# Shaping a nanobody against a glutaredoxin domain

A lone tryptophan sits in a loop of the target, a glutaredoxin domain-containing protein from Bacillota. The binding site runs from this loop across helices that mix acidic side chains with a few aliphatic and basic ones. The binder is a nanobody (VHH). All structures and all effects of sequence changes described here are inferred from computational predictions rather than measured.

Target sequence: MQTRIADRKKFFKRKELHMKVVMYGTKACPDCVEAEEILKEKGIQYLYMEFSDNIGYLKRFLTLRDTNPIFDEVKENHWVGVPCFQFQDGSLSLDIDEVVKRAEEEA

Starting nanobody: QLQLVESGGGLVQAGGSLRLSCTASGSYEKIGWFRQGPGKEREFVAVIRLETGSKYYVDSVKGRFTISRDNAKNTLYLQMNSLKSEDTAVYYCAARLTAVSEEYYWGKGTRVTVSS

Predicted complex (target, then binder):
């Protein structure tokens, strides 16, 4: 797995930037479109749970929304709460800048 | 308090160029351009995120459109080059005040028509 060449050091640096994150959202939401473009530009490996593709993705999102206090303000203001990002450790963020910052810090 | 006024729209032939302007007074976390084509939903075009100065574009305009901001004039620009008929839309300047809000402040829009 480890390599002895400079190209392998570049590969490992890119691998560290390839933080796996799950994004919940929909193409009807402009913030979700923007967030996906940001993830692509930054080379962040992501899985997009796009609601129009599968109702099960929406059901998974609603479970998170119903059980996590980060959505309290969202519910109070009648917002949807997307894009929503879930990291590998299970923690959530609603802020794409936090996702980028965390990915850069792990590099 | 936050006021967004677009200008610079018009009729242009395919392959041509146009520069949109938006005067934007007030504080915001990001500001950018959206567009709504005939019979389509409003879509993201380009944004500047103010904390980092980073710029992002939807794939369909990359390499053709450039977003920029003149801080001294509180003016946001969209330079649109190599225009295509699918770029025909009403273009909106939009800003979001905080990272947690899902609400945008919108300008009234400026119409861009790209003719073949």
């Amino acid at each position: 797995m480890q390599t002895r060449i400079a190209d392998r050091k570049k590969f490992f640096k890119r691998k560290e930037l390839h933080m796996k994150v799950v994004m919940y959202g929909t193409k009807a939401c402009p913030d979700c479109v923007e967030a996906e473009e940001i993830l692509k530009e930054k080379g962040i490996q992501y899985l997009y749970m796009e609601f129009s593709d599968n109702i099960g993705y929406l059901k998974r999102f609603l479970t998170l929304r119903d059980t996590n206090p980060i959505f309290d303000e969202v519910k109070e203001n009648h917002w949807v709460g997307v894009p929503c990002f879930q990291f590998q450790d299970g923690s959530l963020s609603l802020d794409i800048d936090e996702v980028v910052k965390r990915a850069e810090e792990e590099a | 308090q936050l006021q967004l006024v677009e200008s610079g729209g018009g009729l242009v032939q395919a392959g041509g160029s146009l520069r949109l302007s938006c005067t934007a007074s007030g504080s915001y976390e990001k500001i950018g351009w959206f567009r709504q084509g005939p019979g389509k939903e409003r879509e993201f075009v380009a944004v500047i995120r103010l904390e980092t100065g980073s710029k992002y574009y939807v794939d369909s305009v990359k390499g053709r459109f450039t977003i920029s901001r003149d801080n001294a004039k509180n003016t946001l620009y969209l330079q649109m080059n190599s225009l295509k008929s699918e770029d025909t839309a009403v273009y909106y300047c939009a800003a979001r005040l905080t990272a947690v809000s899902e609400e945008y402040y919108w300008g009234k829009g400026t119409r861009v028509t790209v003719s073949s």

Residues are numbered sequentially along each chain, without an antibody numbering scheme. Each design is made from the best one so far, called the working design, and compared with it.

In the starting model, the nanobody's third binding loop, CDR3, lies against the target's tryptophan, W79. Binder K30 in CDR1, R49 in CDR2 and R96 in CDR3 form salt bridges with an acidic patch comprising target D31, E34 and D97. Framework residues rest along the target's surface from P30 to E41.

## The framework face and the tryptophan loop

The first design carries V47K, where the framework meets CDR2, and predicted affinity falls. The valine rests against target E34, so a lysine might seem to offer a salt bridge, yet the nanobody can no longer be placed with confidence. A long, charged side chain may fit poorly in the space the compact valine occupies. V47 stays.

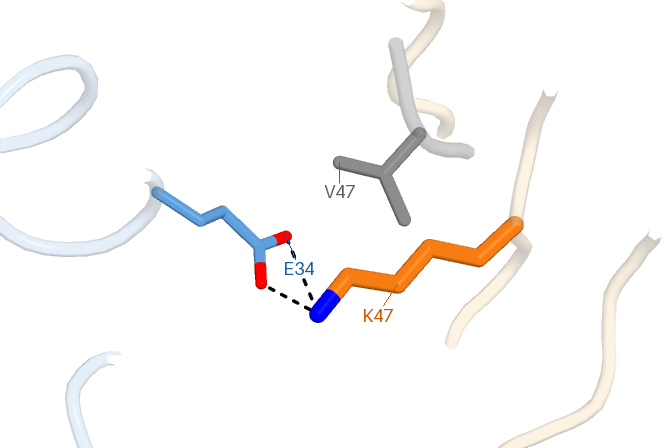
V47K is shown beside target E34, with the old side chain in gray, the new one in orange and the target in blue. Here and below, any dashes link polar atoms that lie close in one sampled model; some don't hold up in repeat predictions, and the text doesn't count them.

The change S101M, in CDR3, is predicted to be neutral. Serine and methionine both lie against target W79, and the extra nonpolar surface brings no evident advantage. The working design keeps its serine.

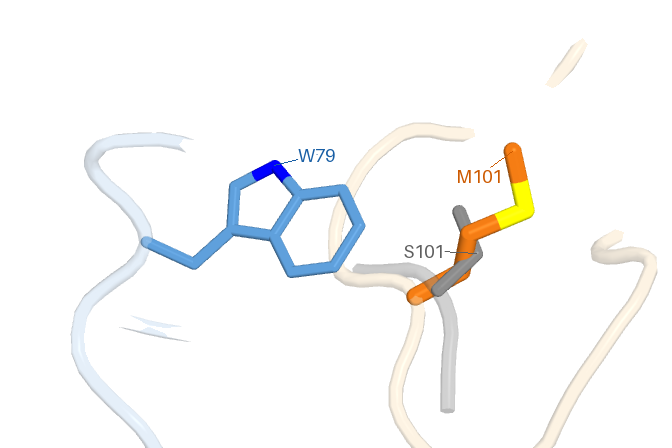
S101M is shown next to target W79.

When V47K is combined with E102V in CDR3, predicted affinity decreases sharply. Originally, binder V47 touches target E34, while binder E102 leans on W79 and hydrogen-bonds to the target backbone at V80, G81 and V82. The variant has no reliable binding orientation and is discarded. It fares worse than V47K alone, suggesting that E102V adds to the damage.

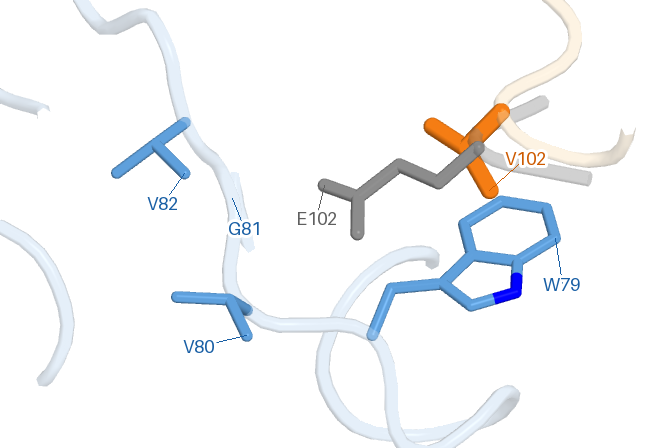
E102V is overlaid on the earlier design's pose, near target W79, V80, G81 and V82.

Another CDR3 change, V100K, is predicted to be tolerated, with no real gain. Both side chains only graze target E73 and W79, and the lysine forms no salt bridge with the glutamate. The position appears peripheral, and the valine is retained.

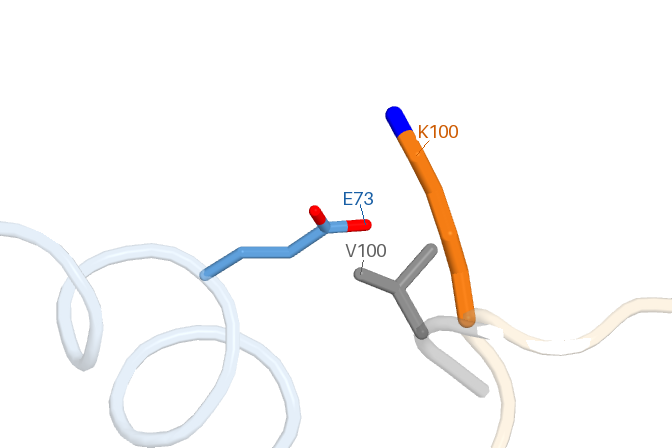
V100K is shown with target E73.

With E102V alone, predicted affinity falls steeply, and the model finds no convincing arrangement for the complex. A glutamate carboxylate can accept hydrogen bonds from successive backbone NH groups, as in the target's V80 to V82 loop, whereas a valine side chain can accept none. Losing this anchor is the likely cause. The starting sequence remains the working design.

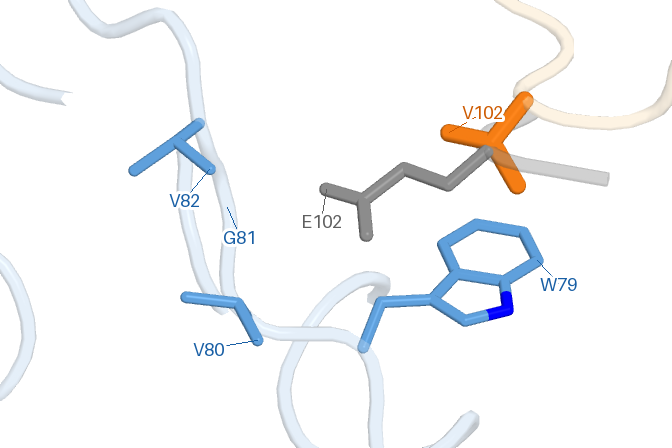
E102V is shown against target W79, V80, G81 and V82.

## CDR2 and the acidic helices

The CDR2 change R49Y is predicted to be strongly beneficial. Arginine forms salt bridges with target E34 and D97. Tyrosine gives these up, but it hydrogen-bonds to E34 and lies against I96 as well as D97. Nearby, binder T52 gains a hydrogen bond to D97, and binder F44 meets target E37 and I38. Binder E29 and D59 also lose their close approaches to the like charges of target D97 and E37, respectively.

Exposed salt bridges often contribute little, because water already solvates their charges well. Tyrosine probably suits this site because its hydroxyl serves an acid while its ring covers nonpolar surface. This variant becomes the working design.

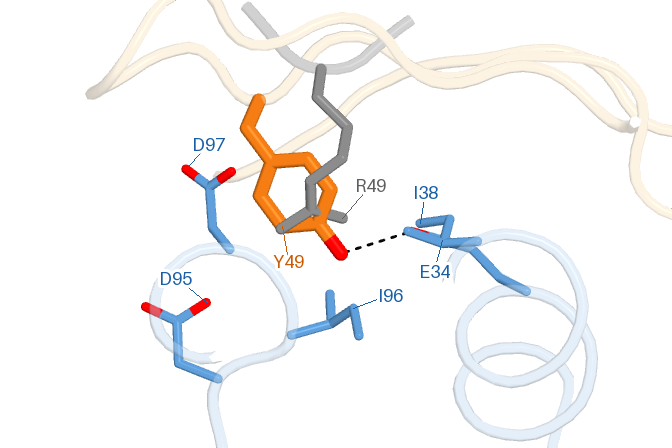
R49Y is shown among target E34, I38, D95, I96 and D97.

Pairing Y49H with S101Y makes predicted affinity decrease. Histidine hydrogen-bonds to target E34 and D97 but lacks the contact with I96, and a hydrogen bond from binder S54 to D97 disappears. The tyrosine at binder position 101 touches W79, as serine does. Poorer coverage by the smaller ring at 49 is plausible, although the pair does not separate the two effects. Neither change is kept.

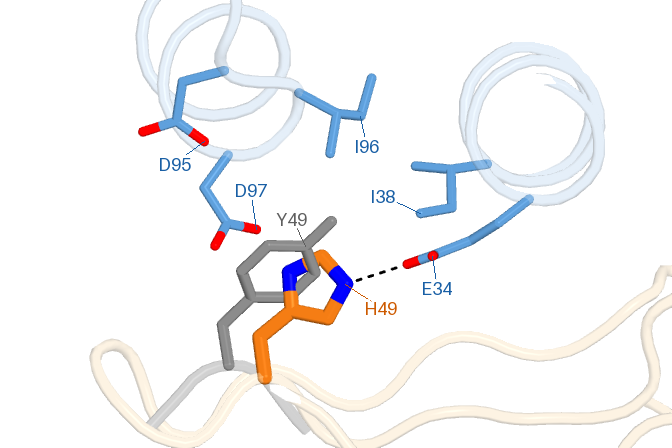
Y49H is shown with target E34, I38, D95, I96 and D97.

A design with T52N in CDR2 and A99P in CDR3 shows a large fall in predicted affinity. Asparagine loses threonine's hydrogen bond to target D97 and finds no lasting partner. Proline only brushes target D95, from a position where alanine has no stable contact in the working design. Binder Y49 also stops resting on I96 and D97, and the like-charge approaches of binder E29 and D59 return. Either the lost bond or proline's backbone restriction could be responsible, and both changes are dropped.

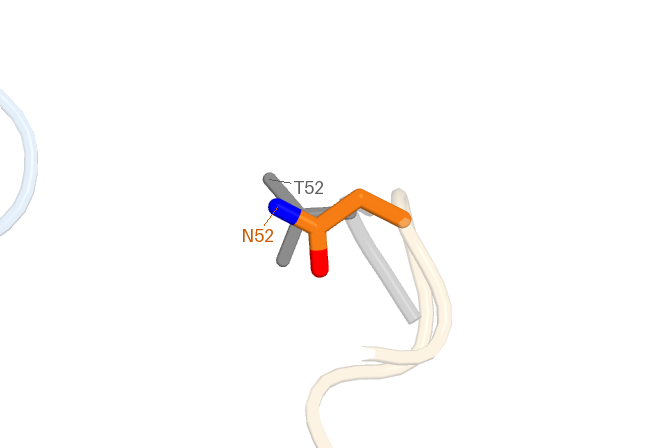
T52N is shown with the old binder overlaid on the new pose and no target residue close enough to draw.

Shortening a CDR2 side chain with L50A is predicted to be harmful. Neither residue makes a persistent contact with the target, so direct contacts do not explain the result. Binder Y49 loses touch with target I96, although binder Y104 gains a hydrogen bond to D31. The leucine, which is retained, may help shape the loop that presents Y49.

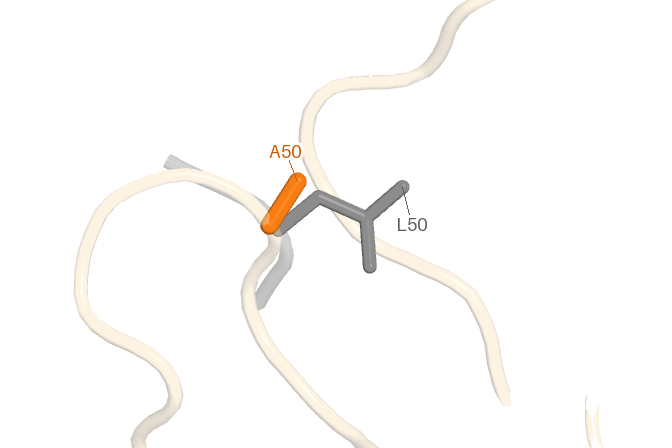
L50A is shown with no target residue near enough to draw.

Together, K30T in CDR1 and T52Y in CDR2 are predicted to be severely damaging. In the working design, K30 forms salt bridges with target D31 and E34, and T52 hydrogen-bonds to target D97. The variant yields no trustworthy pose and is set aside. Removing a positive charge from the acidic patch could explain this, as could crowding by a bulky ring at 52.

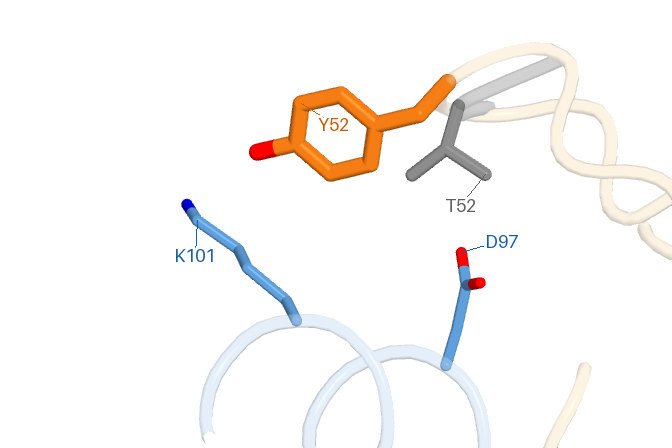
T52Y is overlaid on the earlier design's pose, beside target D97 and K101.

## The backbone beside the tryptophan

In CDR3, E102M causes a large decrease in predicted affinity. Methionine still lies against target W79, but the packing against V80 and the hydrogen bonds to the V80 to V82 backbone are gone. Since both a long, flexible nonpolar residue and a short, branched one fare badly here, the carboxylate seems to matter more than reach. E102 stays.

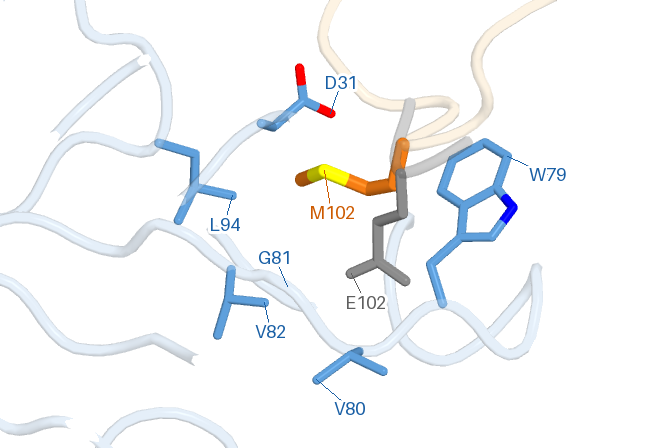
E102M is shown with target D31, W79, V80, G81, V82 and L94.

## The CDR2 tip between the helices

With T52V and S54F, predicted affinity falls. Both original hydroxyl groups hydrogen-bond to target D97. In a shifted pose, valine instead rests on target D97 and V100, and phenylalanine on E37, I38 and E41. Binder Y49 gains packing against E34 and I38, while framework F34 loses contact with target P30, and F44 with E34 and E37. The added nonpolar contact apparently does not repay these losses, and the pair is not adopted.

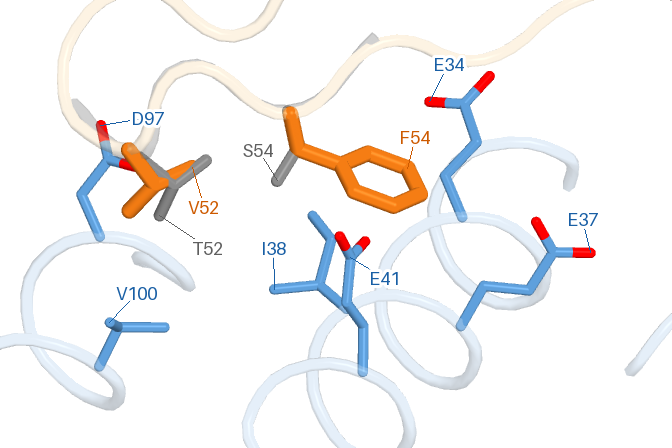
T52V and S54F are shown with the old binder overlaid on the new pose, near target E34, E37, I38, E41, D97 and V100.

With E51L and S54T, predicted affinity rises. Binder E51 has no regular partner, whereas leucine lies against target D97 and K101 and hydrogen-bonds to D97 through its backbone. Position 54 trades its hydrogen bond to D97 for contact with target I38 and K42. The pose shifts here too, giving up the same framework contacts, while binder Y49 reaches I38 and the backbone of T52 bonds to D97.

Removing a negative charge may let the loop settle closer to D97, and threonine's methyl group may suit I38, but neither change is tested alone. Both join R49Y in the working design.

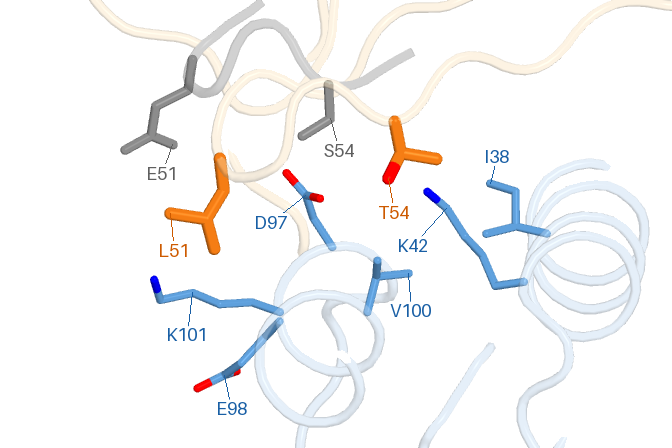
E51L and S54T are shown among target I38, K42, D97, E98, V100 and K101.

The reversion Y49R is predicted to be highly deleterious. Arginine forms salt bridges with target E34, D95 and D97, but loses the ring's packing against E34, I38, I96 and D97. The backbone hydrogen bonds from binder L51 and T52 to D97 also vanish. Tyrosine has now outperformed arginine in two sequence backgrounds, suggesting that a close fit matters more here than opposite charge. Y49 is retained.

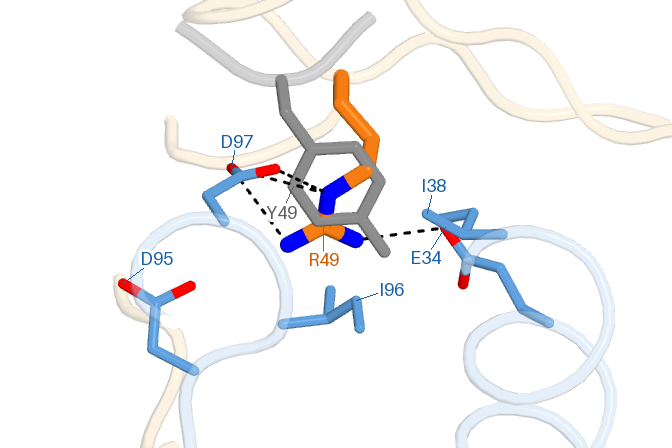
Y49R is shown with target E34, I38, D95, I96 and D97.

## The aspartates and the surrounding loops

Predicted affinity increases with E29Y, in CDR1. In the current pose, the glutamate sits close to target D95, placing negative charges together. Tyrosine instead hydrogen-bonds to D95 and rests against it. The gain probably comes from replacing a repulsion with an attraction, and the change enters the working design.

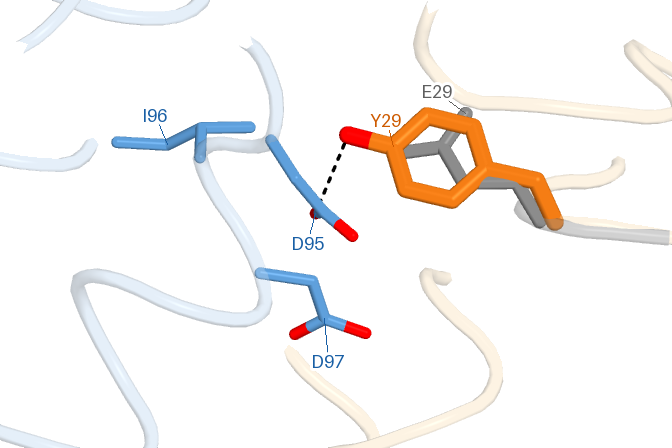
E29Y is shown beside target D95, I96 and D97.

The CDR3 change S101D is predicted to be harmless but no improvement. Aspartate touches target W79 as serine does. Binder E102 gains a hydrogen bond to the backbone of target G81, while binder E103 loses contact with W79. Position 101 thus appears indifferent to quite different chemistries, and the serine stays.

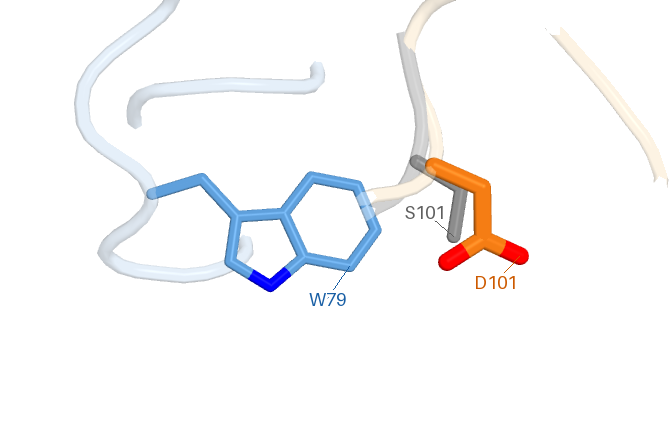
S101D is shown next to target W79.

At the base of CDR3, R96G makes predicted affinity fall sharply. Arginine forms a salt bridge with target D31, and with glycine the model cannot settle on a dependable pose. The lost charge pair is a likely cause, although glycine may also loosen the loop. R96 is kept.

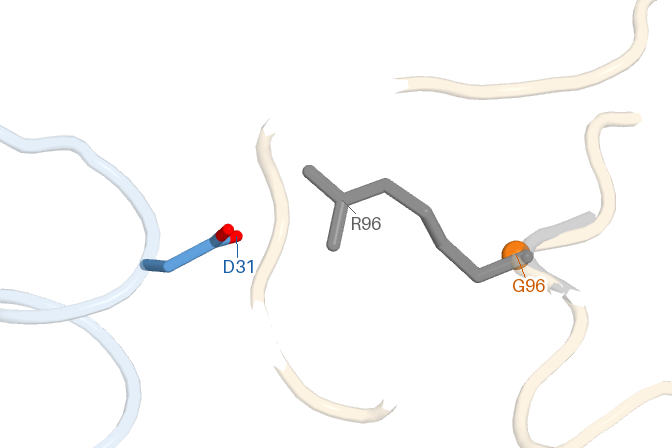
R96G is overlaid on the earlier design's pose, next to target D31.

The combination of T52I in CDR2 and E102L in CDR3 is predicted to be deleterious. Isoleucine contacts target I38, D97 and V100, but lacks threonine's hydrogen bonds to D97 and its contact with K101. Leucine stays against target W79 without glutamate's bond to the V80 backbone. Binder Y29 also loses its hydrogen bond to D95. Each change removes polar interactions, so either may contribute, and neither is adopted.

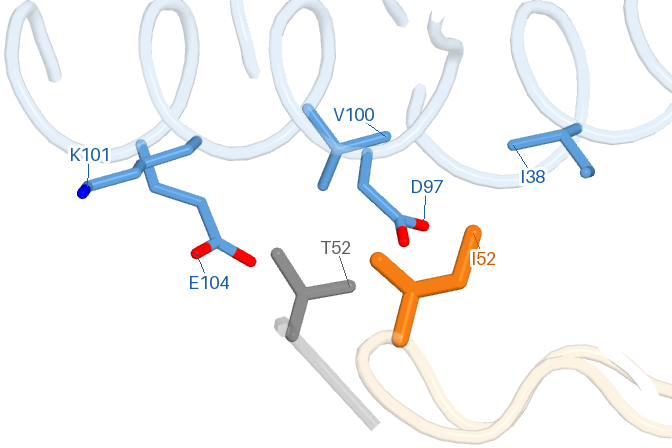
T52I is shown among target I38, D97, V100, K101 and E104.

## The whole interface

The best design carries E29Y, R49Y, E51L and S54T. Its predicted affinity is far higher than that of the starting nanobody, and its interface is modelled with confidence.

Final nanobody: QLQLVESGGGLVQAGGSLRLSCTASGSYYKIGWFRQGPGKEREFVAVIYLLTGTKYYVDSVKGRFTISRDNAKNTLYLQMNSLKSEDTAVYYCAARLTAVSEEYYWGKGTRVTVSS

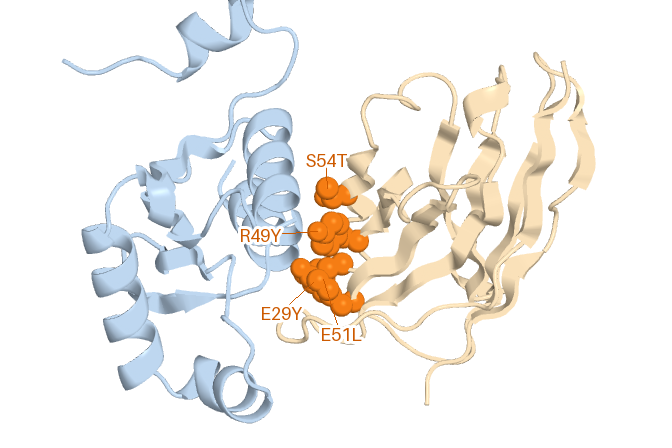
The final complex is shown with the target in pale blue, the binder in pale orange and the side chains that differ from the start as orange spheres.

The predictions favor a binder that meets this acidic target with positive charge only in selected places. Binder R96 pairs with target D31, and K30 with D31 and E34, although K30 is never changed alone. Elsewhere, tyrosine is preferred: at binder position 49 it bonds to target E34 while covering I38 and I96, and at 29 it bonds to D95. The favored CDR2 keeps L50, probably for support, and combines L51 and T54 with T52, whose hydroxyl and backbone engage target D97. The evidence for those last three residues comes only from paired changes.

In CDR3, the predictions favor glutamate at 102 to hold the target backbone beside W79, while binder positions 100 and 101 leave room for variation. They argue against lysine at 47, arginine at 49, glycine at 96, an acid facing target D95, and nonpolar replacements for the side chains that hydrogen-bond to the target at 52 and 102.